# Editing a minibinder against an imelysin-like protein

The target is an imelysin-like domain-containing protein from Myxococcia.

Target sequence: MFRLTSTIALVALLLGCGRGKNQAVTVTPHETLIDEEALPGDPFGAASGAYERLREVTDEALAQPWSGKLEEFGPWLEAQTVAVERSLGLLKALRVGPADVYAVANGRIALVYQQIATSLTEASVVAEREGYDADWKDQENRIWEQANAFWARCVRGCAMAGTHLDAWDLRCRHGLVNSEAKLQP

Starting binder sequence: RRKREIKRMERELAKELKKNGVSPEMIAFVVSIFKFFLAMSPKSDDDVRIIFKIFLKNFFRAERRR

Predicted starting complex, target first:
């Protein structure tokens, strides 16, 4: 695989040419289901400054995939950690605001956790090829549990909204099923 | 106080990994993941020690299964 951490973005480039619907159980990626480069646009008009900051922070984090070099993983993960911390702080302010904004914000955070989890899997493969045979599955699962929780919140919020969240509902449902599959024994 | 405890546990984690023959690159890799989980956890000194123990248990559980 050319790059496992950019499975979100790279799968969209290589394999992500649509996924008729989806089909959460379909593991074949295609562009409508796995297109990480084309997150749905914001389905609302004006949003609070807290949401706009959360979007900026999460966009920046998602635009910076891990390089694939083990020596760069630590600094990369530190930057991702800062983004998650800031996003969680901003999400707190959104909890009492419009439900559709809150749902989308949860989905954006889920994707950052997902990027971190997939990058850890890729880093473990690189480390194994360099002779470091350590099992990171428990740590990967703990990160996938976070992604799963935020995907679930997004799905619940989208389920209660009108059709303006249909694109985000689809995206969050596929993220939820994917994270659940990663957590199975 | 929390920063001091985190720094101490990072050094202890690195020492244990070094004793088990883990390279400096892999130690840095493990420590970065440890710091990530500390940043995401509830903010108490007990959480630092709990996460440290979980990391050692999980790492050495994988070795034991070989």
């Amino acid at each position: 695989m050319f790059r496992l951490t950019s499975t979100i973005a790279l799968v969209a480039l290589l394999l992500g040419c649509g996924r008729g619907k989806n089909q959460a159980v379909t593991v074949t990626p295609h562009e409508t289901l796995i297109d990480e480069e084309a997150l749905p646009g914001d389905p609302f008009g004006a949003a609070s400054g807290a949401y706009e900051r959360l979007r900026e922070v999460t966009d920046e984090a998602l635009a910076q995939p891990w390089s694939g070099k083990l020596e760069e993983f630590g600094p990369w993960l530190e930057a991702q950690t800062v983004a998650v911390e800031r996003s969680l702080g901003l999400l707190k302010a959104l909890r009492v605001g419009p439900a559709d904004v809150y749902a989308v914000a949860n989905g954006r955070i889920a994707l950052v956790y997902q990027q971190i989890a997939t990058s850890l899997t890729e880093a473990s493969v690189v480390a194994e090829r360099e002779g470091y045979d350590a099992d990171w599955k428990d740590q990967e699962n703990r990160i996938w549990e976070q992604a799963n929780a935020f995907w679930a919140r997004c799905v619940r919020g989208c389920a209660m909204a009108g059709t303006h969240l249909d694109a985000w509902d689809l995206r969050c449902r596929h993220g939820l099923v994917n994270s659940e599959a990663k957590l199975q024994p | 106080r929390r920063k001091r405890e985190i720094k101490r546990m990072e050094r202890e984690l690195a020492k244990e990994l070094k004793k088990n023959g883990v390279s400096p690159e892999m130690i840095a890799f493990v420590v970065s993941i440890f710091k990530f989980f500390l940043a995401m956890s509830p903010k108490s000194d007990d959480d630092v020690r709990i996460i440290f123990k979980i990391f050692l248990k999980n790492f050495f559980r994988a070795e034991r299964r070989r």

All structures and binding effects described here were predicted by computation, and none was measured.

## N58K

Asn58, in the binder's third helix, only grazed the target's Asp138 and Gln139. Replacing it with lysine was expected to help binding greatly, and this candidate became the incumbent.

Lys58 packed against the target's Trp136 and Gln139 and hydrogen-bonded to Gln139 and the backbone of Asp135, although the binder's Phe29 lost touch with target Leu120. The likely advantage was reach: lysine can lay its long carbon chain along a surface and still deliver its amino group to oxygens beyond the range of asparagine.

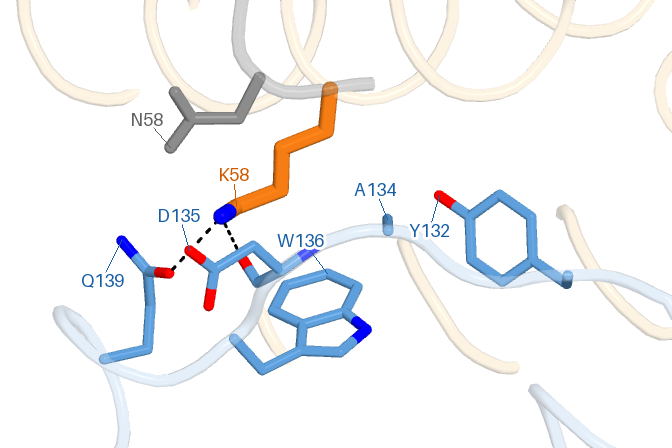
N58K near target Tyr132, Ala134, Asp135, Trp136 and Gln139, with the old binder laid onto the new pose, the old side chain gray, the new one orange and target residues blue. These views use one predicted model apiece and draw its polar contacts as dashes; the text goes by what most predictions agree on, which may be fewer bonds.

## I33L

In the binder's second helix, Ile33 sat against the target's hydrophobic Phe73, Leu77, Leu120 and Trp136. A change to leucine was expected to make little difference, so the incumbent stayed.

Leu33 kept these partners except Phe73. Elsewhere, binder Phe29 regained target Leu120, binder Ser23 hydrogen-bonded to target Tyr132, and binder Ala62 met target Asp133. The two side chains are equally large and similarly oily, which may explain why the contacts shifted without a net benefit.

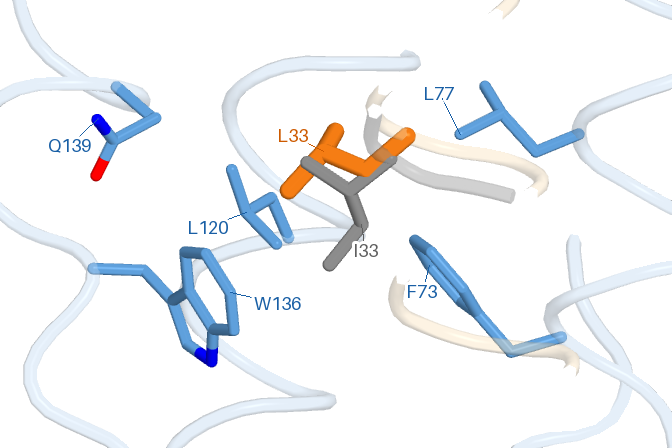
I33L among target Phe73, Leu77, Leu120, Trp136 and Gln139.

## E25V + A39V + A62Q

On the second helix, Glu25 had no lasting contact with the target, while Ala39 touched the target's Glu85. Ala62, in a binder loop, rested on target Tyr132. Together the three edits were expected to help, and the candidate took over as the incumbent.

Val25 packed against the target's Leu70 and Glu71, Val39 added Thr81, and Gln62 lay against Asp133 and hydrogen-bonded to its backbone. The binder's Phe36 and Met40 also reached target Val84 and Ile143, respectively. The valines plausibly extended the helix's nonpolar face at both ends, and losing Glu25 may have eased repulsion from target Glu71, but the gain could not be assigned to any one edit.

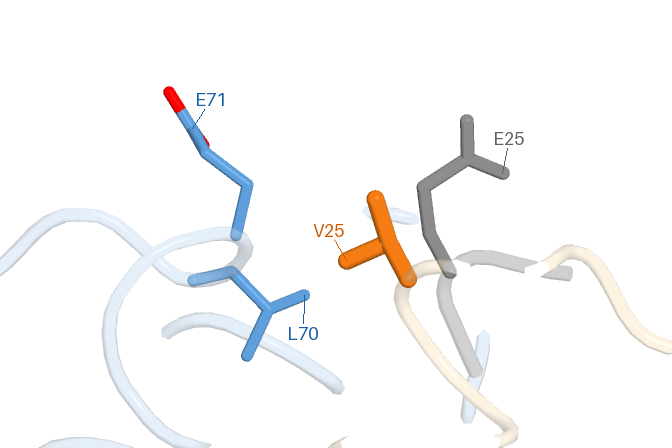
E25V beside target Leu70 and Glu71.

## F29E + K35R + F37M

All three positions lay on the second helix. Phe29 packed against the target's Leu70, Phe73, Ala123 and Trp136, Lys35 formed a salt bridge with Glu78, and Phe37 covered Gln139, Arg142 and Ile143. This combination was expected to hurt, and it was dropped.

Glu29 hydrogen-bonded to target Trp136 but packed only on Phe73. Arg35 preserved the salt bridge and added Thr81, while Met37 gave up Arg142. Putting a carboxylate in a hydrophobic patch was the most plausible cost, since it must shed water there, though the other edits may have contributed.

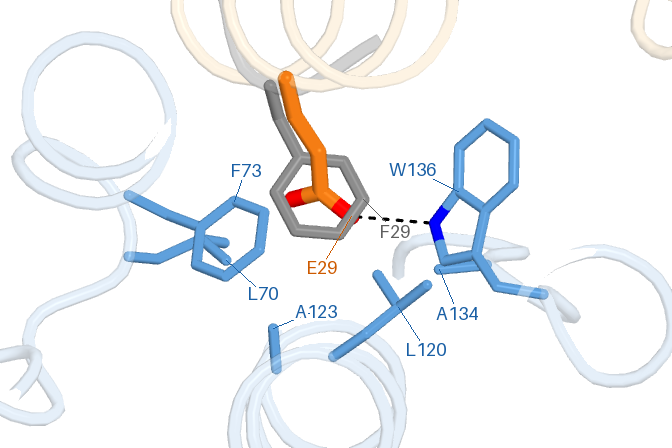
F29E with target Leu70, Phe73, Leu120, Ala123, Ala134 and Trp136.

## I33L with Val25, Val39 and Gln62 in place

The binder's Ile33 still touched target Phe73, Leu77, Leu120 and Trp136 when leucine was tried again. In this background the edit was expected to help, and it was carried forward.

Leu33 again let go of Phe73 and kept the rest. Binder Phe29 picked up target Leu120, and binder Phe59 picked up target Ala134. The local changes were so like those of the earlier attempt that they did not explain the different outcome. An edit's value may depend on the sequence around it.

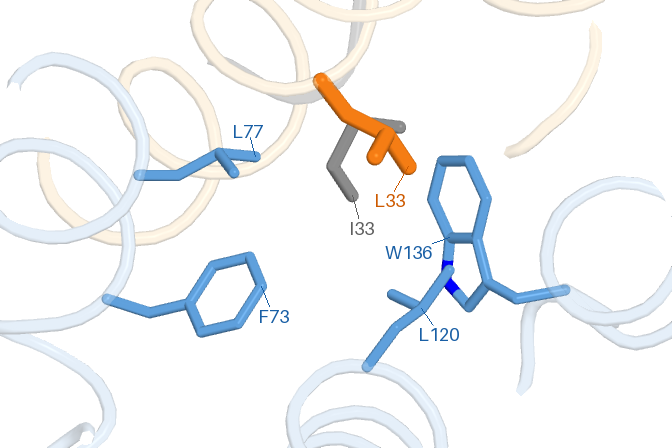
I33L surrounded by target Phe73, Leu77, Leu120 and Trp136.

## S32A

Ser32, on the second helix, lay against the target's Gly74 and Leu77. Alanine here was expected neither to help nor to hurt, and the incumbent kept its serine.

Ala32 touched the same residues, suggesting that the hydroxyl group had been adding little.

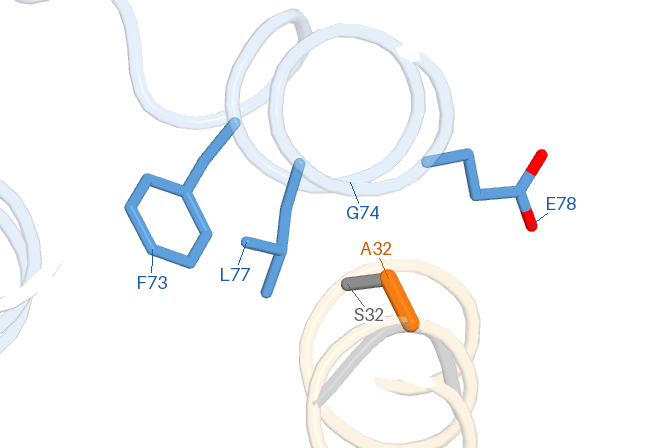
S32A facing target Phe73, Gly74, Leu77 and Glu78.

## F29R + F37I + V39D

Along the second helix, Phe29 contacted the target's Leu70, Phe73, Leu120, Ala123 and Trp136. Phe37 contacted Gln139, Arg142 and Ile143, and Val39 contacted Thr81 and Glu85. The three replacements were expected to hurt severely and were discarded.

The candidate could not be placed reliably on the target, so its contacts were unknown. Judging from the incumbent, arginine would have brought charge into a hydrophobic patch, isoleucine would have removed a broad ring, and aspartate would have faced the like-charged target Glu85. Any of these could have mattered.

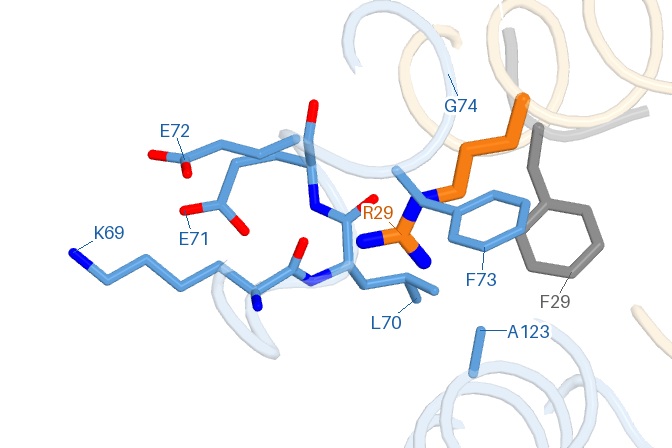
F29R, with the variant laid onto the earlier design's pose, near target Lys69, Leu70, Glu71, Glu72, Phe73, Gly74 and Ala123.

## S32A + V39S

The binder's Ser32 touched target Gly74 and Leu77, and its Val39 touched target Thr81 and Glu85. Editing both was expected to hurt, which left the incumbent in place.

Ala32 kept its partners, but Ser39 lost Thr81. Binder Met26, Phe36 and Met40 also parted from target Ala127, Val84 and Ile143, respectively. Because S32A alone had been neutral on the same incumbent, V39S was the likely cause. Valine's methyl groups probably supplied packing that the smaller, polar serine could not.

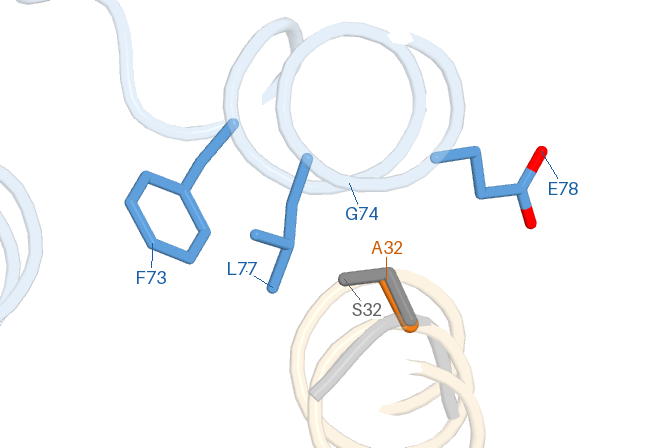
S32A next to target Phe73, Gly74, Leu77 and Glu78.

## Q62E

In the incumbent, the binder's loop residue Gln62 no longer held a persistent contact with the target. Glutamate was expected to leave binding about the same and was not adopted.

Glu62 also stayed clear of the target, so its charge probably had little to act on.

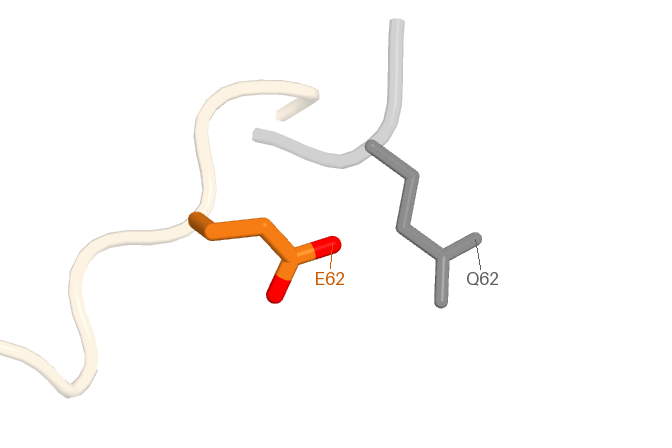
Q62E, with the old binder laid onto the new pose and no target residue close enough to be drawn.

## I54V

Ile54, in the third helix, only brushed the target's Gln139. No real change was expected from shortening it to valine, and the incumbent stood.

Val54 made the same marginal contact. The missing carbon had apparently done little for the interface.

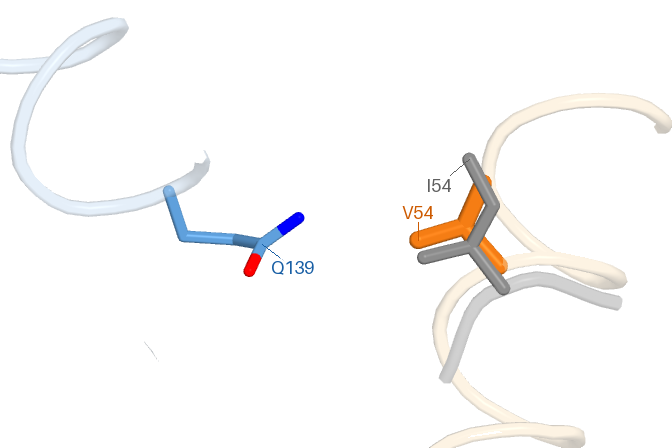
I54V near target Gln139.

## K58Y

The binder's Lys58 packed against target Ala134 and Trp136 and hydrogen-bonded to Gln139 and the Asp135 backbone. Tyrosine in its place was expected to hurt, so lysine was retained.

Tyr58 kept only the packing on Trp136. Binder Phe55 lost target Trp136 and Gln139, and binder Met26 lost target Ala127, although binder Arg65 gained target Asp133. With asparagine too short and tyrosine bulky and stiff, this position seemed to favor a long, flexible hydrogen-bond donor.

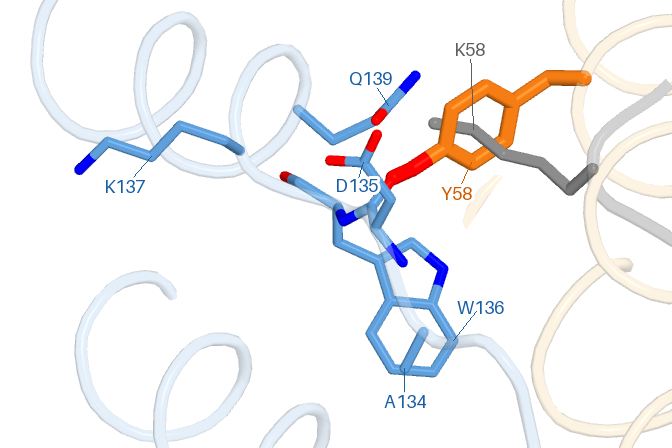
K58Y alongside target Ala134, Asp135, Trp136, Lys137 and Gln139.

## F55S + F59W

On the third helix, Phe55 packed against the target's Trp136 and Gln139, and Phe59 against Tyr132, Ala134 and Trp136. Shrinking the first and enlarging the second was expected to hurt a great deal, and the pair was rejected.

Ser55 hardly reached Gln139, while Trp59 traded its old partners for packing on Asp133 and a hydrogen bond to that residue's backbone. The binder's Lys58 also lost target Ala134 and its bond to the Asp135 backbone. Neither edited position touched Trp136 any longer, so the two rings had probably covered that residue and helped seat the lysine, though their separate roles remained unresolved.

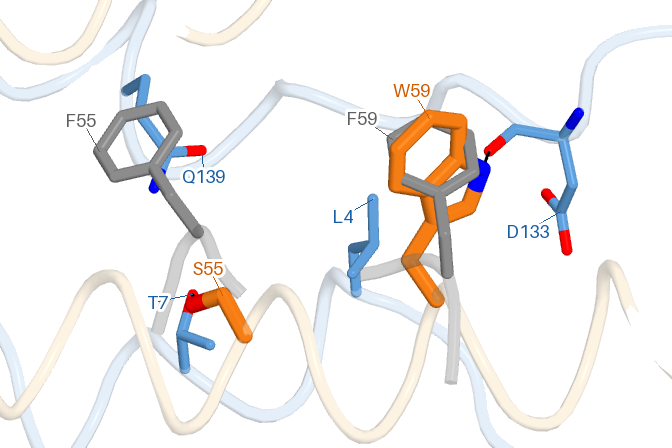
F59W and F55S, with the old binder laid onto the new pose, shown with target Leu4, Thr7, Asp133 and Gln139.

## E10K + D47E

Neither Glu10, in the first helix, nor Asp47, in the third, made sustained contact with the target. The two edits were expected to help, making this candidate the new incumbent.

Lys10 formed a salt bridge with the target's Glu78, which the binder's Ser32 now touched as well. Glu47 remained off the interface. Reversing a charge near an acidic target residue was the natural explanation, but an indirect effect of D47E could not be excluded.

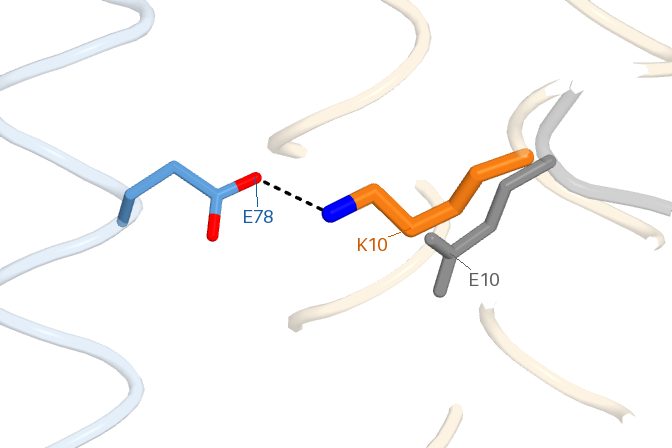
E10K with target Glu78.

## S23H + S41F + E63A

These edits all fell in binder loops. Ser23 hydrogen-bonded to the target's Tyr132, Ser41 skimmed Gln146, and Glu63 had no regular partner. The set was expected to hurt badly and was not kept.

His23 packed on Tyr132 without the hydrogen bond, Phe41 packed on Arg142 and Gln146, and Ala63 made no steady contact. Meanwhile, binder Met26 lost target Leu70 and Ala127, and binder Met40 lost its backbone hydrogen bond to target Tyr113. Bulky residues at both ends of the second helix may have unseated it, but no edit was tested alone.

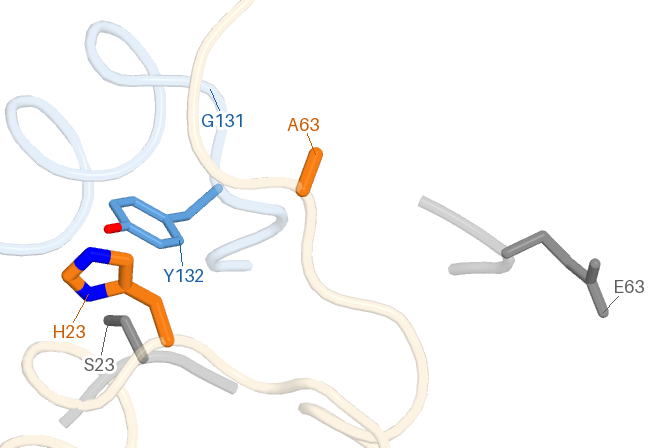
S23H and E63A, shown with target Gly131 and Tyr132.

## S32H

The binder's Ser32 now lay against target Gly74, Leu77 and Glu78. With histidine, predicted binding was essentially unchanged, and the incumbent remained.

His32 gained a hydrogen bond to Glu78 and kept Gly74, but left Leu77. The gain and loss may have balanced. Together with the alanine result, this suggested a tolerant position.

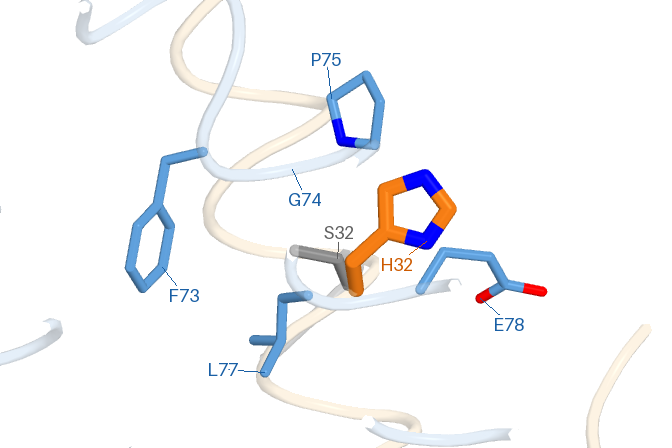
S32H beside target Phe73, Gly74, Pro75, Leu77 and Glu78.

## The resulting design

The best design carried E10K + E25V + I33L + A39V + D47E + N58K + A62Q. Together these edits were expected to help greatly relative to the start, and the interface was predicted with confidence.

Final binder sequence: RRKREIKRMKRELAKELKKNGVSPVMIAFVVSLFKFFLVMSPKSDDEVRIIFKIFLKKFFRQERRR

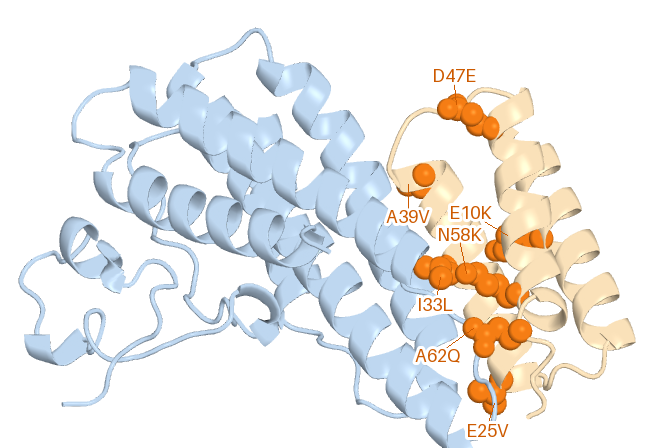
The whole final complex, with the target pale blue, the binder pale orange and side chains that differ from the start as orange spheres.

## What this target wants from a binder

The predictions favored a nonpolar face on the binder's second helix. Phe29 and Leu33 covered the target's hydrophobic patch around Phe73, Leu77, Leu120 and Trp136, supported by binder Met26 and Val30. Binder Phe36, Phe37 and Met40 continued that face toward target Tyr113 and Ile143. Valine suited binder positions 25 and 39, with the evidence clearer at 39.

On the third helix, the predictions favored phenylalanines at 55 and 59 and, most clearly, lysine at 58, where it reached the target's Asp135 backbone and Gln139. At the rim, binder Lys10 and Lys35 complemented target Glu78, and the small Ser23 hydrogen-bonded to target Tyr132. Binder positions 32, 54 and 62 tolerated the replacements tried.

The predictions argued against tyrosine at binder position 58 and serine at 39. They also disfavored charge at 29, replacing the rings at 55 and 59, and bulk at 23 and 41, although these warnings came only from combined edits. New hydrogen bonds were not enough to improve predicted binding in candidates that gave up established hydrophobic packing.